User: A tyrosine on one strand of this target, a DUF1653 domain-containing protein from Eubacteriales, lies against the second helix of a 65-residue minibinder.

The target sequence is MRNGVYAVYKGKEYEAGRSVESNVIVLRSYNPNDVSKGFSLYKGIVYVKRVQRSELEEVYRISTFADYKGIKLRAMKEDRGKILLVGIVGDYRIFESLGMKMVDKGVYEKWVDKSDVTAIYEEKEPL

The starting binder is KLSVDDYFELLQMINDLLEPAKDKGVSREKAIEIIKEFLKEVDDLGEFFEEFLDMRAEFEEEFRQ

The two are predicted to dock like this:
């Protein structure tokens, strides 16, 4: 599932993060073949490339949602037929009535069976 | 301050970075150190990383044990 910022660089979509430097976007890849495209391995875990915003065809945020028992919730990951749902912003009594547990101040989570989810969809926000 | 969208972005980045680190045999503690250093390059997010992971790890451990 996708939840974060993405960018299209030379026809391919990458995970993206904003640098503290103005106009710099940090692209993330998990494909070693991207070394040939100027990505460098950061401390053994992720391939990164610093680019200017002007080099990117698109930059956007993707948010993944699920409809669970009539409530729209953020869907963060899927594992072995279950989906991790997260509720933030909203009526905490609704989250509690769904059997969700607080994991941070104002943040509720629950692993649910995928079969109990009536829709899963992405929303895209151009940046 | 930290928006709802920024919170979920941080959560997703942590999850996406922890998985490859585990596959490469990096300890959870070392992976968290590497991710913390990496995320300090992201505006306004790195300062919340340790508190976020402490709460999440404690909560996950409690329910899995």
């Amino acid at each position: 599932m996708r939840n974060g910022v993405y960018a299209v660089y030379k026809g391919k979509e990458y995970e993206a993060g904003r640098s503290v430097e103005s106009n710099v976007i940090v692209l993330r890849s998990y494909n070693p073949n991207d070394v040939s495209k100027g990505f460098s391995l950061y401390k053994g875990i992720v391939y990164v490339k610093r680019v200017q915003r002007s080099e990117l065809e698109e930059v956007y945020r993707i948010s993944t949602f699920a409809d669970y028992k009539g409530i729209k919730l953020r869907a963060m990951k899927e594992d072995r037929g279950k989906i991790l749902l997260v509720g933030i912003v909203g009526d905490y009594r609704i989250f509690e009535s769904l059997g969700m547990k607080m994991v941070d101040k104002g943040v509720y989570e629950k692993w649910v069976d995928k079969s109990d989810v009536t829709a899963i969809y992405e929303e895209k926000e151009p940046l | 301050k930290l928006s709802v969208d920024d919170y979920f972005e941080l959560l997703q980045m942590i999850n996406d970075l922890l998985e490859p680190a585990k596959d490469k045999g990096v300890s959870r503690e070392k992976a968290i150190e590497i991710i913390k250093e990496f995320l300090k390059e992201v505006d306004d997010l790195g300062e919340f990383f340790e508190e976020f992971l402490d709460m999440r790890a404690e909560f996950e451990e409690e329910f899995r044990q």

How should I read what follows?

Reply: All structures and binding outcomes here come from computation, not experiment. Each round alters the best design so far, and every changed residue is the binder's.

User: Round 1 changes Leu17 to Ile, Phe38 to Tyr, Glu41 to Gln and Met55 to Glu. These touch, respectively, the target's Tyr30 and Val46, Arg28 and Tyr42, Val20 and Arg50, and Asp104. Do we lose affinity?

Reply: Yes, predicted affinity falls. Tyr38 adds a hydrogen bond to target Arg28, but Gln41 loses the salt bridge to target Arg50, and Glu55 puts negative charge near target Asp104. Either could contribute.

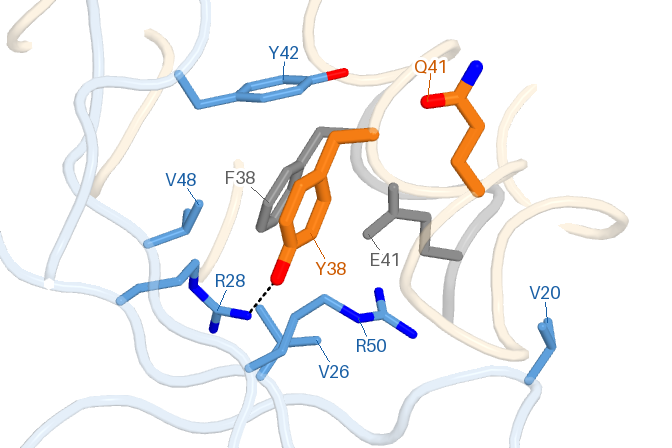
Phe38 to Tyr and Glu41 to Gln near target Arg28, Tyr42 and Arg50, with old side chains gray, new ones orange and target residues blue. Only one of the repeated predictions is pictured each time, with dashes for its possible hydrogen bonds; only those that persist from model to model count as bonds in the text.

User: Round 2 changes Val4 to Asp, Asp6 to Glu, Phe8 to Tyr and Phe63 to Tyr. Val4 and Phe8 share target Ile88, Asp6 pairs with target Arg61, and Phe63 grazes target Lys101. Is this variant preferred?

Reply: No, neither is predicted to bind better. Tyr8 keeps the same neighbors, Glu6 loses its salt bridge and Tyr63 settles against target Lys101.

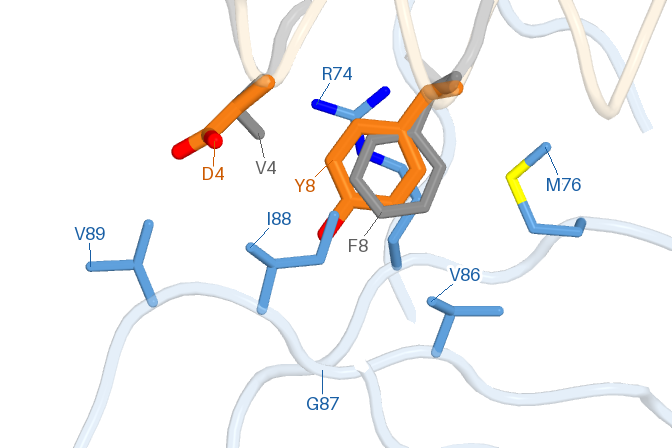
Phe8 to Tyr and Val4 to Asp near target Met76, Ile88 and Val89.

User: Round 3 changes Ile34 to Trp and Val42 to Phe in the second helix. Ile34 touches target Tyr42, Lys43 and Ile45, while Val42 skims target Arg18 and Val20. True or false: binding strengthens.

Reply: True, predicted binding improves greatly, and both changes carry forward. Phe42 reaches target Val26, Tyr42, Val48 and Arg50, probably covering surface that valine cannot. Trp34 retains only target Ile45.

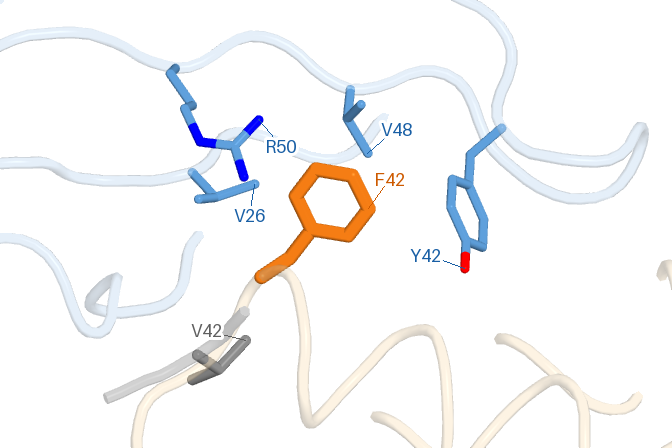
Val42 to Phe near target Val26, Tyr42, Val48 and Arg50, with the old binder laid onto the new pose.

User: Round 4 changes Met13, which rests on target Arg28, to Leu. How does binding respond?

Reply: Predicted binding stays as is. Leucine supplies the same contact, and Met13 remains.

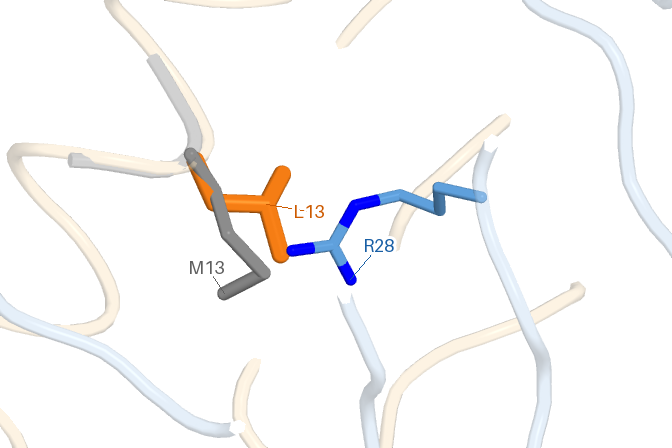
Met13 to Leu beside target Arg28.

User: Round 5 changes Asp5 to Asn and Ile35 to Ala. Asp5 pairs with target Arg61 and Arg74, near Glu125; Ile35 has no stable target contact. Does affinity drop?

Reply: Yes, in the prediction. Asn5 trades the salt bridges for a hydrogen bond to target Arg74, while Ala35 might loosen the binder's own fold. The effects cannot be separated.

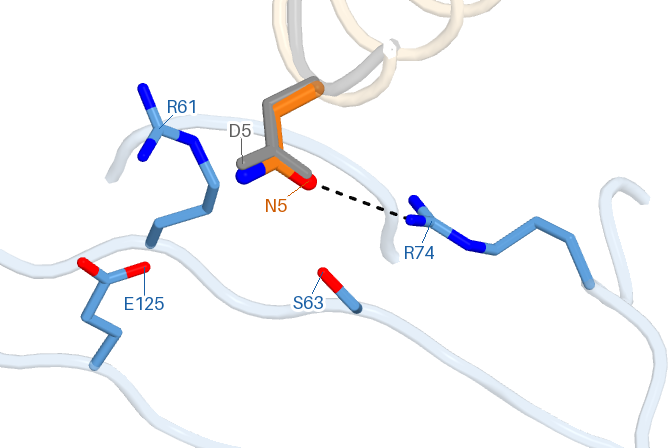
Asp5 to Asn near target Arg61, Arg74 and Glu125.

User: Round 6 changes Phe42, lying between target Tyr42 and Arg50, to Leu, and the free terminal Gln65 to Asn. Would this be preferred?

Reply: No, the best design so far is predicted to bind better. Leu42 keeps the hydrophobic contacts but misses target Arg50, a plausible cause.

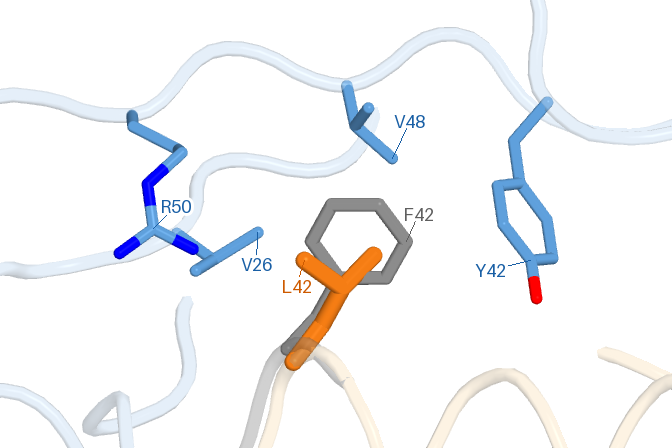
Phe42 to Leu near target Val26, Tyr42, Val48 and Arg50.

User: Round 7 changes Met13, against target Arg28, to Lys. True or false: this strengthens binding.

Reply: False; computed binding is essentially unchanged. Lys13 brings like charges together, yet the position seems tolerant. Met13 stays.

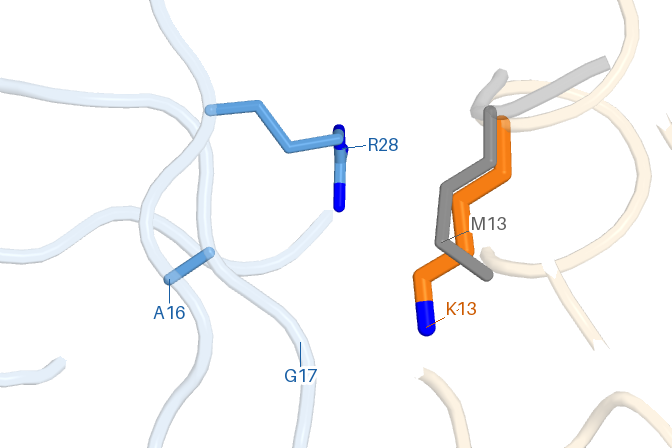
Met13 to Lys near target Ala16, Gly17 and Arg28.

User: Round 8 changes Trp34, touching target Ile45, back to Ile. What does that do?

Reply: It boosts predicted binding and carries forward. Ile34 regains target Tyr42 and Lys43, suggesting a better fit for the compact side chain. Only Phe42 now differs from the start, so it accounts for the earlier gain.

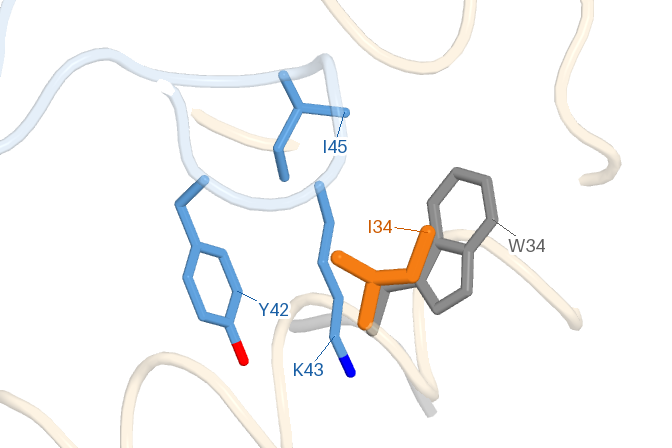
Trp34 to Ile near target Tyr42, Lys43 and Ile45.

User: Round 9 changes Tyr7 to Phe, Gln12 to Phe, Asn15 to Thr and Phe38 to Leu. In order, these touch the target's Ile88 and Val107, Asn3, Lys77 (faintly), and Arg28, Tyr42, Val46 and Val48. Do we lose affinity?

Reply: Yes, predicted affinity falls sharply. Leu38 keeps only target Tyr42, Phe12 loses a hydrogen bond to target Asn3, and Phe7 loses target Val107. New contacts with target Met76 apparently cannot compensate.

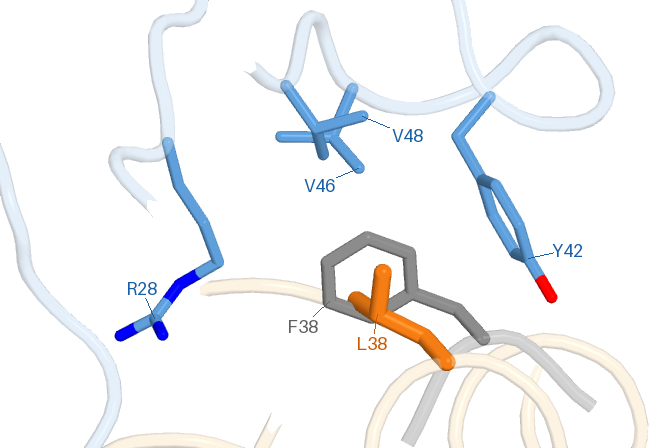
Phe38 to Leu near target Arg28, Tyr42, Val46 and Val48.

User: Round 10 changes Glu9 to Phe, Phe38 to Met, Asp43 to Gln and Phe59 to Trp. Glu9 pairs with target Arg61, Phe38 sits as before, Asp43 brushes target Arg18, and Phe59 touches target Met102 and Val103. Is the variant favored?

Reply: No, the best design so far is predicted to bind far better. Gln43 gains a hydrogen bond, but the Glu9 salt bridge disappears and Met38 misses target Val46 and Val48. Both losses may matter.

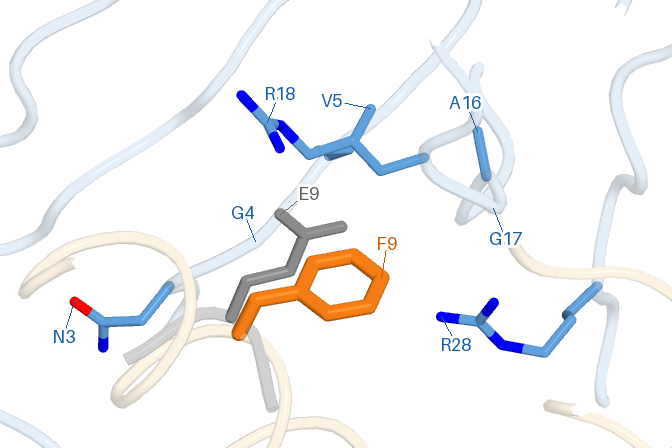
Glu9 to Phe near target Gly4, Val5 and Arg18.

User: Round 11 changes Glu9 to Ile and Glu37 to Ile. Glu9 touches target Val5 and Arg61; Glu37 grazes target Tyr42 and Lys43. True or false: binding improves.

Reply: False; modelled binding gets much weaker. Ile9 touches target Arg61 without pairing with its charge, and Ile37 adds nothing. Removing acids near basic residues is probably costly.

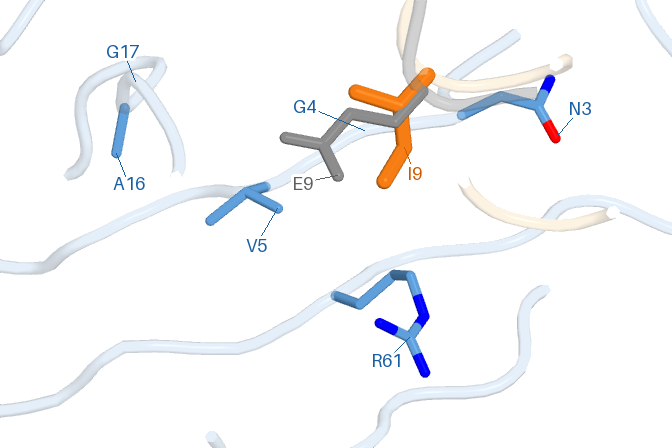
Glu9 to Ile near target Val5 and Arg61.

User: Round 12 changes Val4, on target Ile88, to Ala. What is the effect?

Reply: Expected binding holds level. Alanine still reaches target Ile88, so bulk seems unnecessary. Val4 stays.

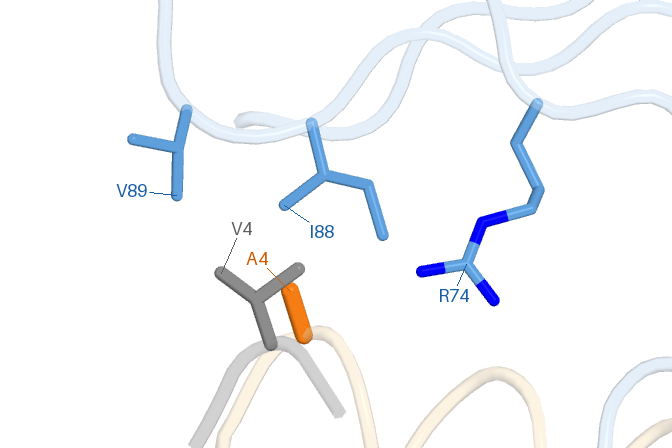
Val4 to Ala near target Ile88 and Val89.

User: Round 13 changes Glu37 to Val and the loop residue Asp43 to Met. Glu37 lies loosely by target Lys43, and Asp43 by target Arg18 and Arg28. Does affinity suffer?

Reply: Yes, predicted affinity falls steeply, although Met43 gains target Gly17 and Val26. The contacts explain little; losing longer-range charge attraction is one possibility.

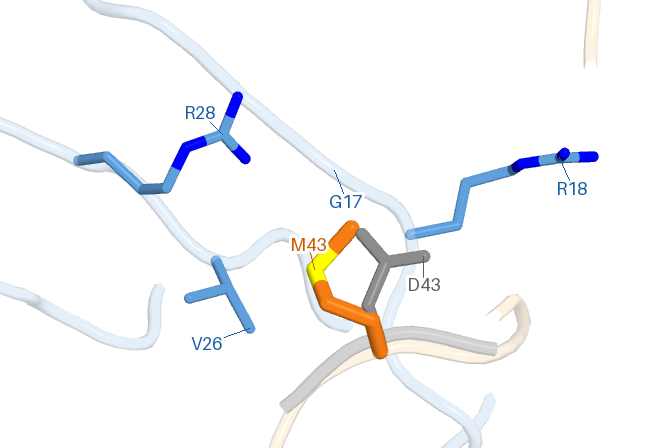
Asp43 to Met near target Gly17, Arg18, Val26 and Arg28.

User: Round 14 changes the binder's Glu61, with no lasting target contact, to Arg. Is that preferred?

Reply: No, the two are predicted to bind about equally. The arginine also stays clear of the target, and Glu61 remains.

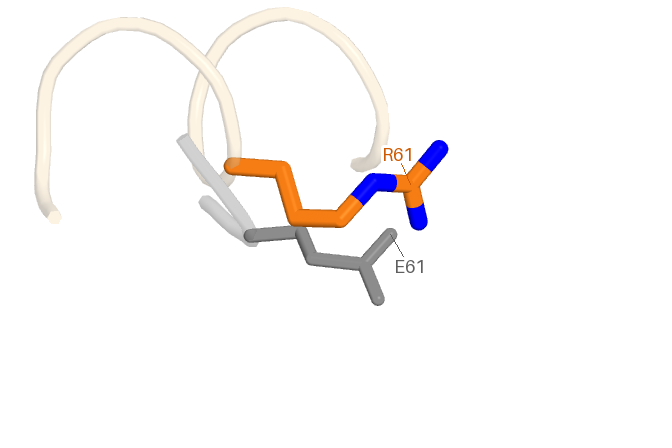
Glu61 to Arg, with no target residue close enough to draw.

User: Round 15 changes Asp5 to Asn, Pro20 to Ala, Phe42 to Gln and Phe63 to Trp. Asp5 pairs with target Arg61 and Arg74, Pro20 touches target Tyr30 and Ile45, Phe42 spans target Val26, Tyr42, Val48 and Arg50, and Phe63 skims target Met102. True or false: binding strengthens.

Reply: True, predicted binding improves, and all four carry forward. Gln42 touches target Tyr42 and hydrogen-bonds to Arg50, Asn5 hydrogen-bonds to target Arg74, and Trp63 has no steady partner. Ala20 keeps target Tyr30 and may regularize the first helix. No single change can take the credit.

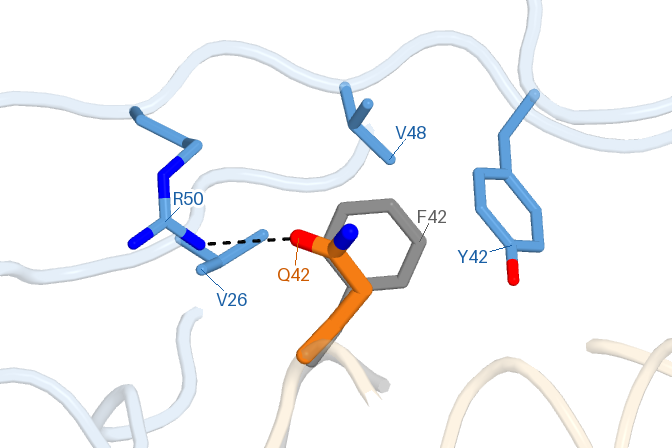
Phe42 to Gln near target Tyr42 and Arg50.

User: Round 16 changes Glu9 to Leu, Glu37 to Leu, Phe38 to Met and Arg56 to Glu. Glu9, Glu37 and Arg56 form salt bridges with target Arg61, Lys43 and Glu109, respectively; Phe38 touches target Arg28 and Tyr42. How does binding change?

Reply: Predicted binding erodes badly. Those salt bridges vanish and Met38 loses target Arg28, probably a combined cost.

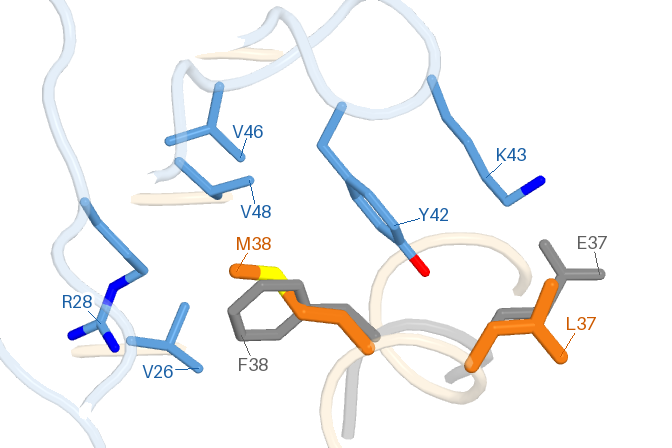
Phe38 to Met and Glu37 to Leu near target Arg28, Tyr42 and Lys43.

User: Which design is best overall?

Reply: The one from round 15, with Asn5, Ala20, Gln42 and Trp63. It has a confidently modelled interface and is predicted to bind far better than the start.

Its sequence is KLSVNDYFELLQMINDLLEAAKDKGVSREKAIEIIKEFLKEQDDLGEFFEEFLDMRAEFEEEWRQ

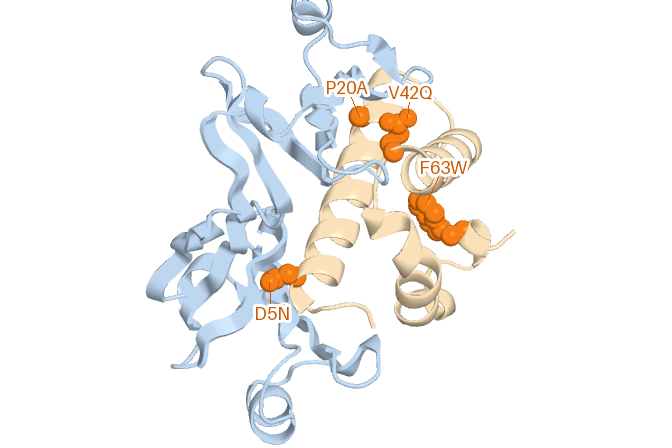
The final complex, with the target pale blue, the binder pale orange and side chains that differ from the start as orange spheres.

User: What does this target want from a binder?

Reply: The predictions favor a second helix gathered around target Tyr42, with Ile rather than Trp at 34 and Phe at 38. Position 42 does best when it reaches target Arg50 as well, as Phe and Gln do and Val and Leu do not. In the first helix, an aromatic ring at 8 covers target Met76, Val86 and Ile88, while positions 4 and 13 are tolerant.

They also favor Glu9 facing target Arg61, Glu37 facing target Lys43 and Arg56 facing target Glu109. Avoid hydrophobic replacements for Glu9 or Glu37, and nonaromatic ones for Phe38. Every such variant is predicted to bind much more weakly, though each carries other changes too.